Mutations in a minibinder against endoribonuclease YbeY

Target, YbeY from the Terrabacteria group: MKQMENSFVEINRKFLNIIKPQIIKNCAMASLDIGSKSKCKETISISVITKSKMVELNKQFLQENHPTDVLAFPYSENWFFGRPVKNTKRDGEQKNHLGDIFLCFPIVEEQSKTLNTGLNLEINIMVAHGTLHLLGYDHETSDDQKEMIEKTVEIIKHLKLDHIKAKLSLEKRNE

Starting binder, 63 residues: MEELYRQVKEQIEKLREVDPEMADAHAELLEEIMSSGQSSEELERELRRFLRKVRRIYRRRTR

Co-folded model of the target and the binder:
Amino acid sequence: MKQMENSFVEINRKFLNIIKPQIIKNCAMASLDIGSKSKCKETISISVITKSKMVELNKQFLQENHPTDVLAFPYSENWFFGRPVKNTKRDGEQKNHLGDIFLCFPIVEEQSKTLNTGLNLEINIMVAHGTLHLLGYDHETSDDQKEMIEKTVEIIKHLKLDHIKAKLSLEKRNE
Amino acid sequence: MEELYRQVKEQIEKLREVDPEMADAHAELLEEIMSSGQSSEELERELRRFLRKVRRIYRRRTR
Repeated sequence: MKQMENSFVEINRKFLNIIKPQIIKNCAMASLDIGSKSKCKETISISVITKSKMVELNKQFLQENHPTDVLAFPYSENWFFGRPVKNTKRDGEQKNHLGDIFLCFPIVEEQSKTLNTGLNLEINIMVAHGTLHLLGYDHETSDDQKEMIEKTVEIIKHLKLDHIKAKLSLEKRNE
Repeated sequence: MEELYRQVKEQIEKLREVDPEMADAHAELLEEIMSSGQSSEELERELRRFLRKVRRIYRRRTR
């Protein structure tokens, strides 16, 4: 029998009949496998939340007063562009949580229509984006943005989703 | 490149004053980056990313 899953998905009850948790779990798993330069065993938590909850999180943790599509909160600073920062101070101790991702469903849904990606593709893009952030990727420079797009497209292709549409959309939204 | 590497090492030592464990871990990662066999251009990009990260950690520890 297979070992425990690396992802824990919680969906606000308003959205339970719209989004299947397995879609999010599959994307998170693919993102960890593709985004990490060594095998990632850490767990990840993904919550699908309302706009009001996202506003609350932004206000509390980022001191901003508006909602956003996705937030990623790394548990530690132990990842650098997919490379683990090896911290071996405690032999046998396990700090096995990568971090938390919050998806604002209403904003992601609106984005999927505006960007013409469709809900399923947009959700997968957002989960991949958040997971890459937890793995220490960022998009501070244009080269960093390009790498993050390329990784996202690779994840989407692995999931057998429309990676051509994803690539075109991601390149346009970063212009 | 020599200046960028020096800046990185200096920032790691500043971090060591407030978080020695994180400084040790990042010093080990720096050694991996420097021995990776990347081109000069790739290495400079990696070191700028690395410096940005260590500075961010330091700010969080001294805020």

The site has two parts. A target loop running from S76 to R90 presents acidic E77, hydrophobic W79, F80, F81 and V85, and several basic side chains. Target D138, E140, D143, D144 and E147 form an acidic patch. Binder helix 2 lies along the loop, while helix 3 meets both the loop and the patch. All residues named here with numbers above 63 belong to the target, and all mutations are in the binder.

Structures and outcomes alike are computed, and none has been tested by experiment. Each step is compared with the parent sequence, the best design up to that point.

1. A25Q+R52M scores far below the starting design. On helix 3, R52 forms salt bridges with target D138 and D144, whereas neutral methionine retains only the contact with E140. On helix 2, position 25 shifts from target N87 to V85. The lost charge pairing is a likely cost, although the two mutations are not separated.

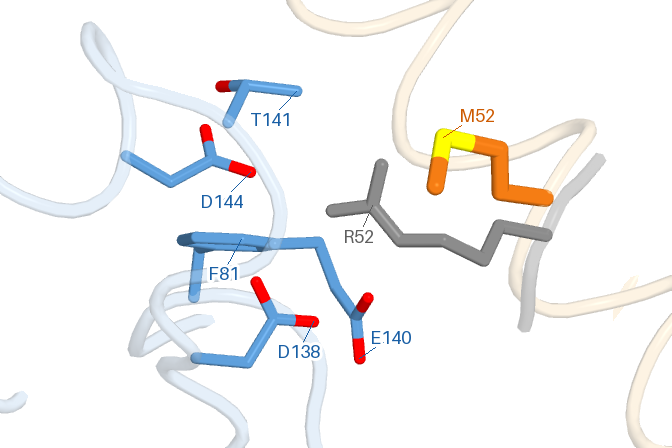
R52M beside target D138, E140 and D144, with the old side chain in gray, the new one in orange and target residues in blue. Throughout, dashed lines are the polar contacts of just the one model drawn; the text goes by what most predictions agree on, which may be fewer bonds.

2. With I57M, the modelled interface improves, and this variant becomes the parent sequence. Both side chains rest against target E77 from helix 3, so the contacts do not explain the gain. Unbranched, flexible methionine may fit the loop surface more easily.

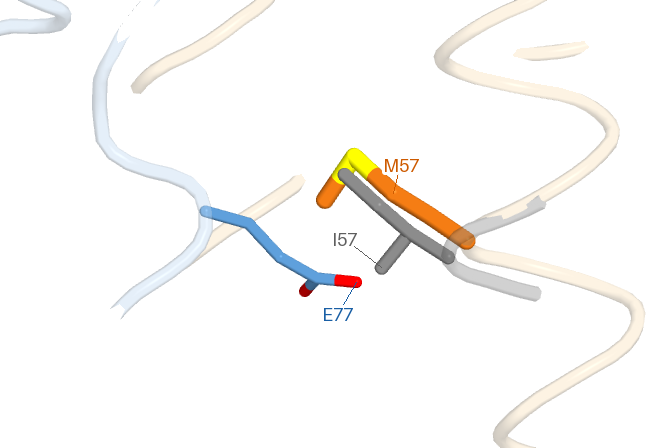
I57M next to target E77.

3. E46D+R49H is a much poorer predicted binder. In the parent sequence, E46 on helix 3 pairs with target R83, while R49 lies against F80 and F81 and bridges to D144 and E147. The variant cannot be placed reliably on the target, so its contacts are unknown. Both replacements are shorter and histidine is mostly uncharged, which could disrupt these pairings.

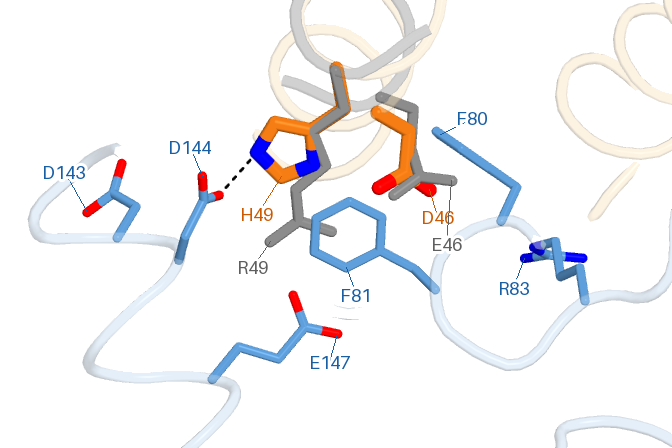
R49H and E46D with target F80, F81, R83, D144 and E147.

4. F50L+M57I scores about level with the parent sequence and is not carried forward. Position 50 on helix 3 still contacts target F80, and position 57 still contacts E77, while binder R56 replaces R61 in a salt bridge to E77. Since M57I undoes the gain of step 2, the tie suggests that F50L supplies a compensating benefit.

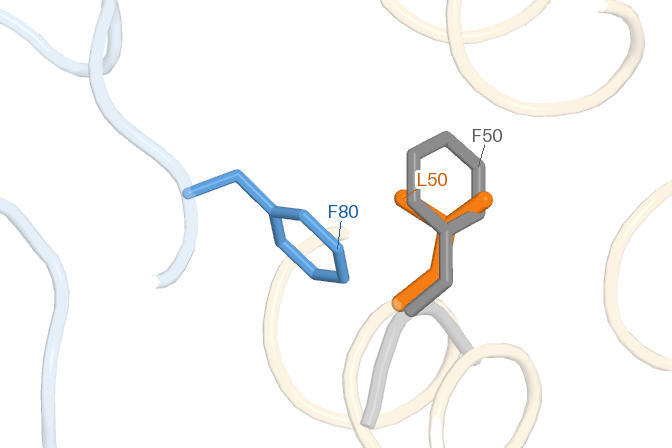
F50L beside target F80.

5. A25K+K53F is computed to be strongly unfavorable. K53 on helix 3 donates a hydrogen bond to the backbone of target E77. Phenylalanine cannot, and instead settles among W79, F80 and V85. Position 25 only grazes the loop in either form, and binder M22 and H26 lose their respective contacts with E77 and V85. The added hydrophobic contact apparently fails to make up for the lost interactions or the larger residue at 25.

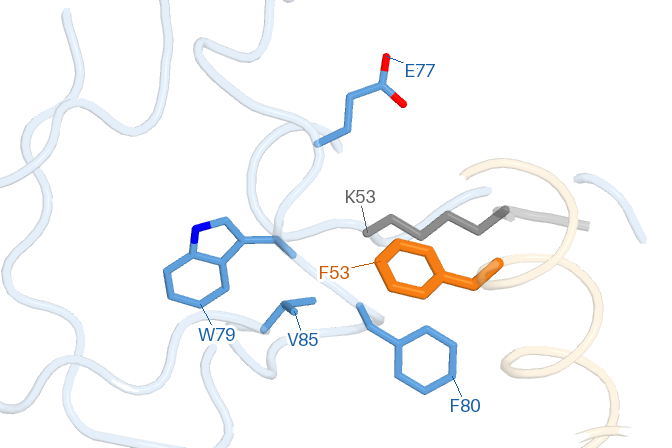
K53F with target E77, W79, F80 and V85.

6. With H26F+R60L, the modelled interface deteriorates sharply. On helix 2, phenylalanine meets target V85 as histidine does. On helix 3, leucine reduces the R60 salt bridge with target E77 to simple packing. Binder M22 and R61 also disengage from E77, although K53 gains a salt bridge to it and a hydrogen bond to the W79 backbone. Poorer charge pairing around E77 is plausible, but H26F may share the blame.

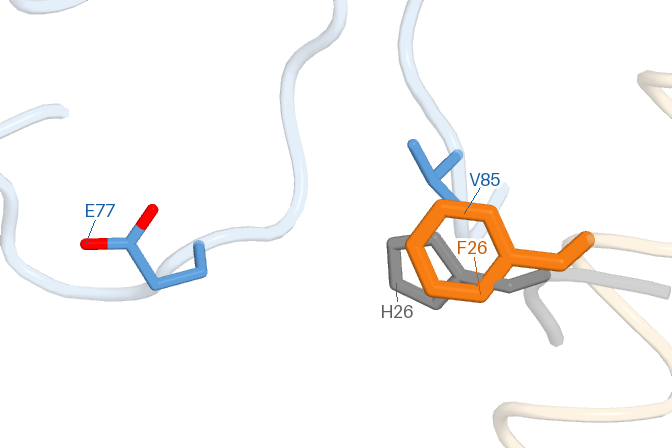
H26F near target E77 and V85.

7. E28N+R61N is expected to be a weaker binder. E28 on helix 2 only brushes target K86 and T88, whereas R61 on helix 3 forms a salt bridge with E77. Neither asparagine holds a lasting contact. Loss of the R61 bridge is a possible cause, even though binder R56 now pairs with E77 and A25 meets N87.

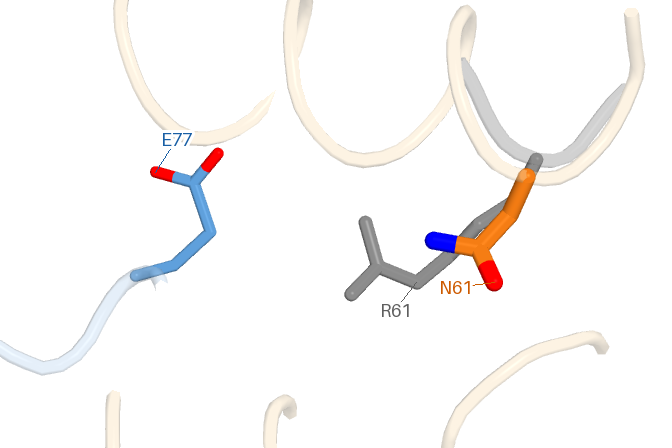
R61N with target E77.

8. E46Q+F50L scores above the parent sequence, and both mutations are carried forward. Glutamine gives up the salt bridge to target R83 and lightly touches F80, so that bridge appears dispensable. L50 maintains the contact with F80, and binder K53 gains a hydrogen bond to the backbone of target W79. A smaller residue at 50 may let the loop seat better, consistent with step 4, but the contribution of E46Q is not isolated.

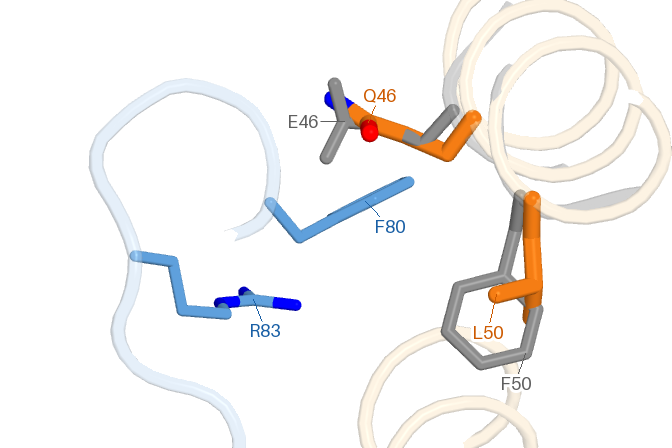
E46Q and F50L beside target F80 and R83.

9. A23G leaves the modelled interface essentially unchanged, and the parent sequence retains alanine. This helix 2 position has no persistent contact with the target in either form, which fits the neutral result.

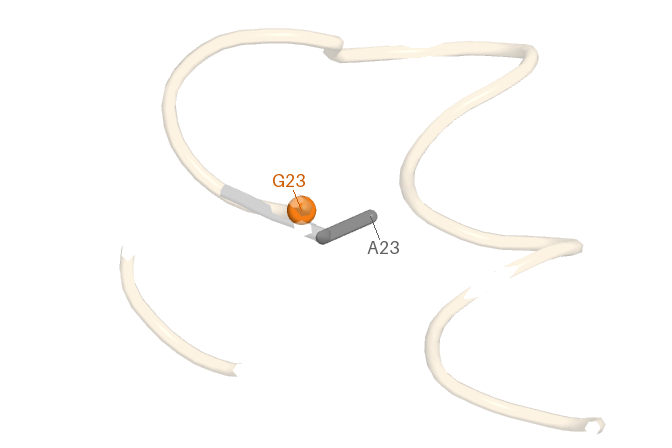
A23G, with no target residue near enough to be drawn.

10. R49W is a far poorer predicted binder. Tryptophan preserves the contacts with target F80 and F81 and hydrogen-bonds to D144, but the salt bridges to D144 and E147 disappear. New bridges from binder R52 and R56 to E140 do not compensate. This single mutation suggests that arginine suits the junction of the aromatic and acidic surfaces because it offers a positive charge as well as a long side chain for packing.

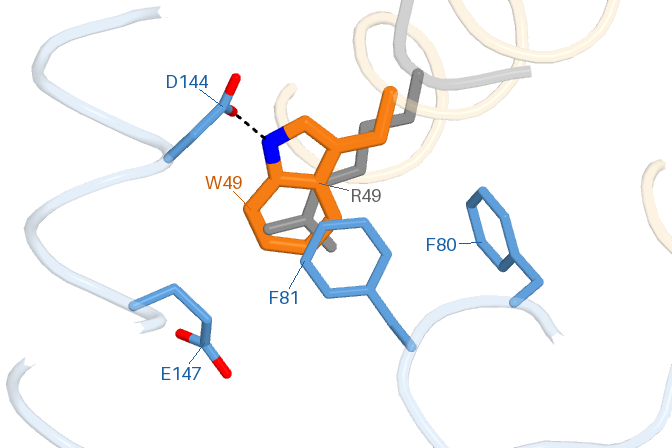
R49W among target F80, F81, D144 and E147.

11. E21L+H26K scores far below the parent sequence. On helix 2, position 21 moves from target K89 to R90, and K26 only skims E77 and V85, where histidine rests against V85. Binder K53 loses its hydrogen bonds to the E77 and W79 backbone and lies against F80 and F81 instead. A new positive charge at 26 may disturb K53, although an effect of E21L cannot be excluded.

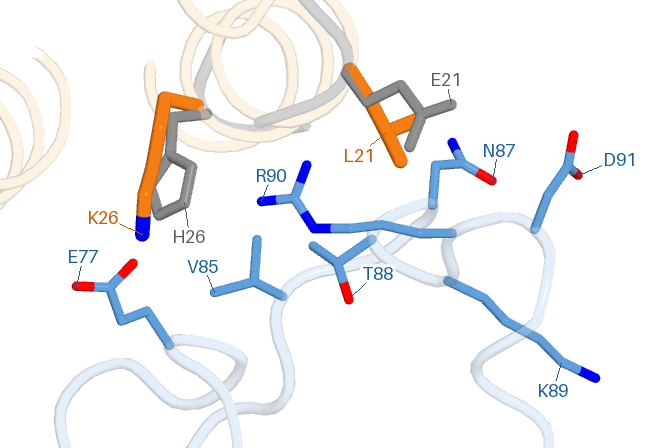
E21L and H26K with target E77, V85, K89 and R90.

12. R52I+K53R is expected to be a much weaker binder. Isoleucine loses the salt bridges to target D138 and D144 along with the contact to E140. R53 preserves the backbone hydrogen bonds to E77 and W79, with its packing shifted from E77 to F80. Together with step 1, this points to removal of R52 as the likelier cause, though neither step tests it alone.

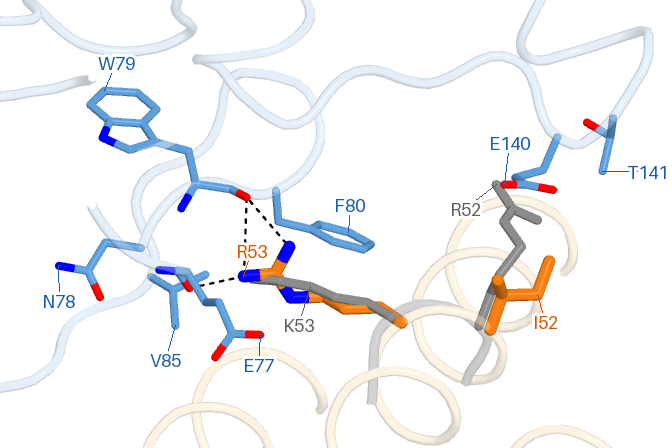
K53R and R52I near target E77, W79, F80 and E140.

13. E21V+M22F is computed to be favorable and becomes the parent sequence. V21 sits against target T88, whereas glutamate contacts K89. Its helix 2 neighbor F22 keeps the contact that methionine makes with E77 and also reaches T88, and binder E28 gains a hydrogen bond to N87. The pair probably covers this stretch of the loop more closely, but neither mutation can be credited separately.

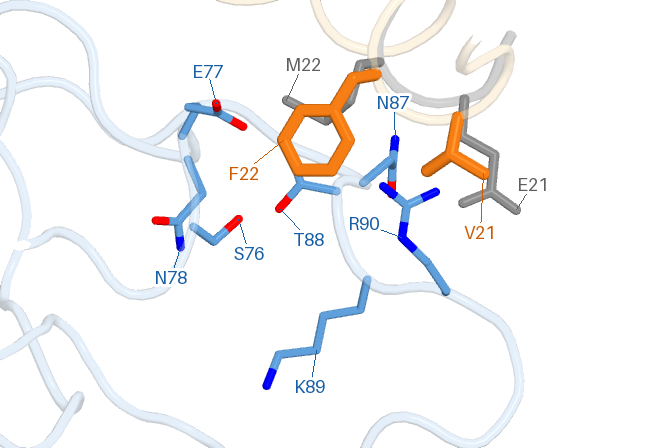
M22F and E21V with target E77, N87, T88 and K89.

14. On introducing A25N, the modelled interface deteriorates greatly. Alanine lightly touches target V85 through T88. Asparagine adds a hydrogen bond to the K86 backbone, but binder F22 loses T88, E28 trades its bond to N87 for a salt bridge with K86, and R56 replaces R61 at E77. The loop seems to need the room that alanine leaves, which also fits the variants with glutamine and lysine in steps 1 and 5.

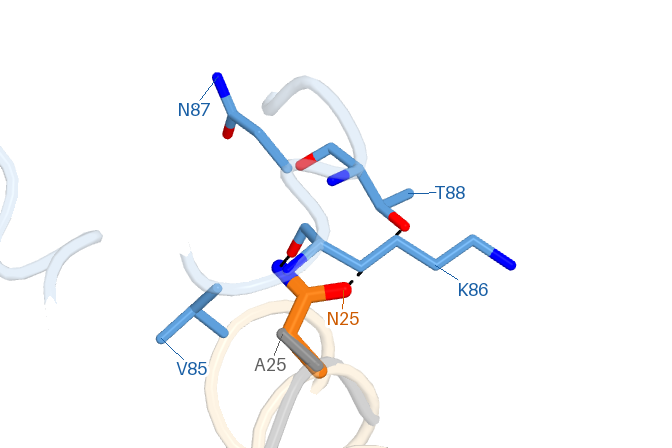
A25N alongside target V85, K86, N87 and T88.

15. R45K scores about the same as the parent sequence, which is retained. R45 on helix 3 forms salt bridges with target D144 and E147, while lysine makes no stable contact. These bridges appear to add little, perhaps because binder R49 already engages the same carboxylates.

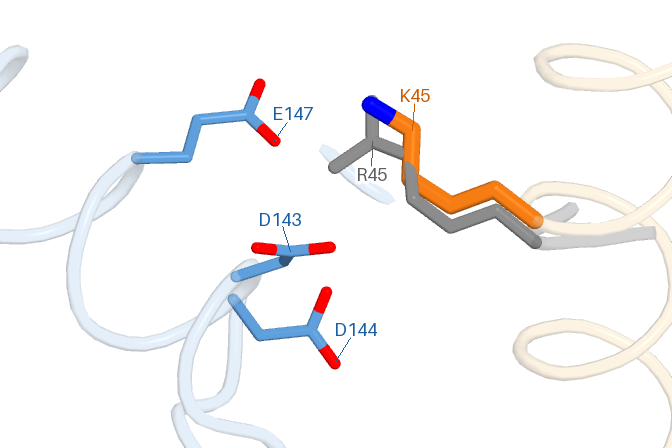
R45K near target D143, D144 and E147.

16. F22L+Q46V is a poorer predicted binder. L22 still touches target E77 and T88, and V46 now lies against F80, but binder I33 loses its own contact with F80. Either the smaller surface at 22 or rearranged packing around F80 could be responsible.

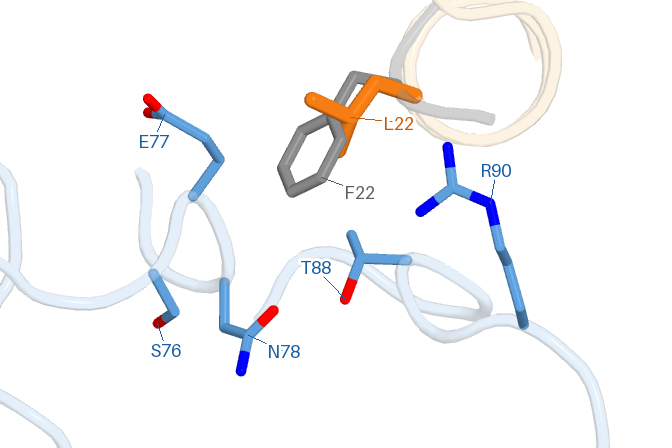
F22L with target S76, E77, N78, T88 and R90.

17. M57Q is computed to be unfavorable. Glutamine hydrogen-bonds to target E77, but packing is lost between binder K53 and E77 and between binder F22 and T88. Binder D19 also comes close to the like-charged E77. The new polar bond seems to be worth less than the fit that methionine supports.

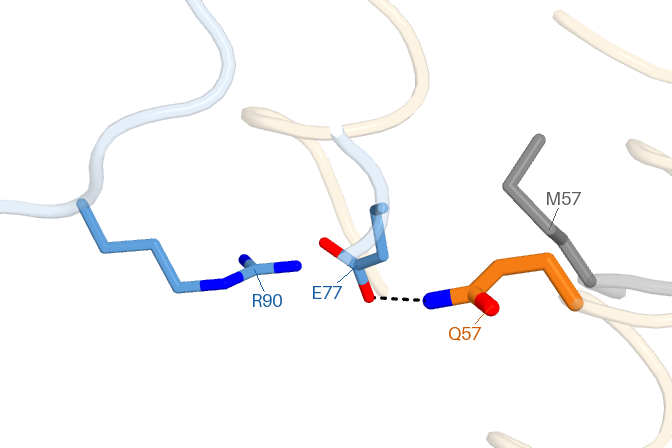
M57Q beside target E77 and R90.

The best design is that of step 13. It carries E21V+M22F+E46Q+F50L+I57M, scores far above the starting design and has a confidently predicted interface.

Final binder: MEELYRQVKEQIEKLREVDPVFADAHAELLEEIMSSGQSSEELERQLRRLLRKVRRMYRRRTR

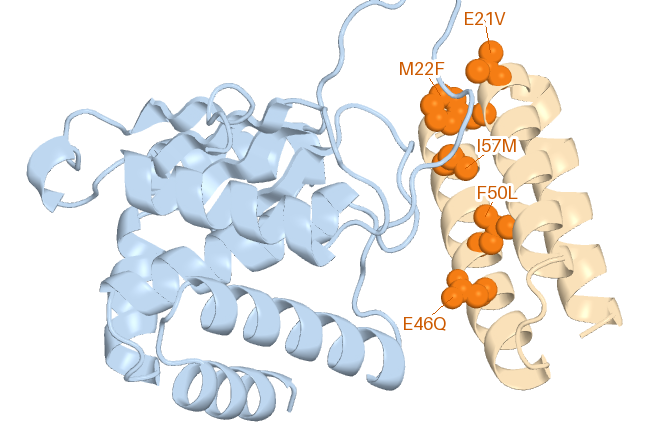
The whole final complex, with the target in pale blue, the binder in pale orange and side chains that differ from the start as orange spheres.

The predictions favor a binder that meets the target's acidic groups with arginines on helix 3. R49 pairs with D144 and E147 while lying against F80 and F81, R52 pairs with D138 and D144, and R60 and R61 pair with E77. The evidence is most direct for R49, since the others change only in double mutants. Position 53 appears to call for a hydrogen-bond donor such as lysine, which reaches the backbone of target E77 and W79.

Along the loop, the predictions favor nonpolar side chains of suitable size. Binder L29, I33 and L50 surround target F80, V21 and F22 together cover T88, and methionine at 57 does better against E77 than isoleucine or glutamine. Position 25 is best kept small, and histidine remains the supported choice at 26, against target V85. The salt bridges from binder positions 45 and 46 appear expendable.

The changes to avoid, according to these models, are removing the positive charge at 49 or 52, enlarging position 25, and gaining a hydrogen bond at the expense of neighboring packing or charge pairing.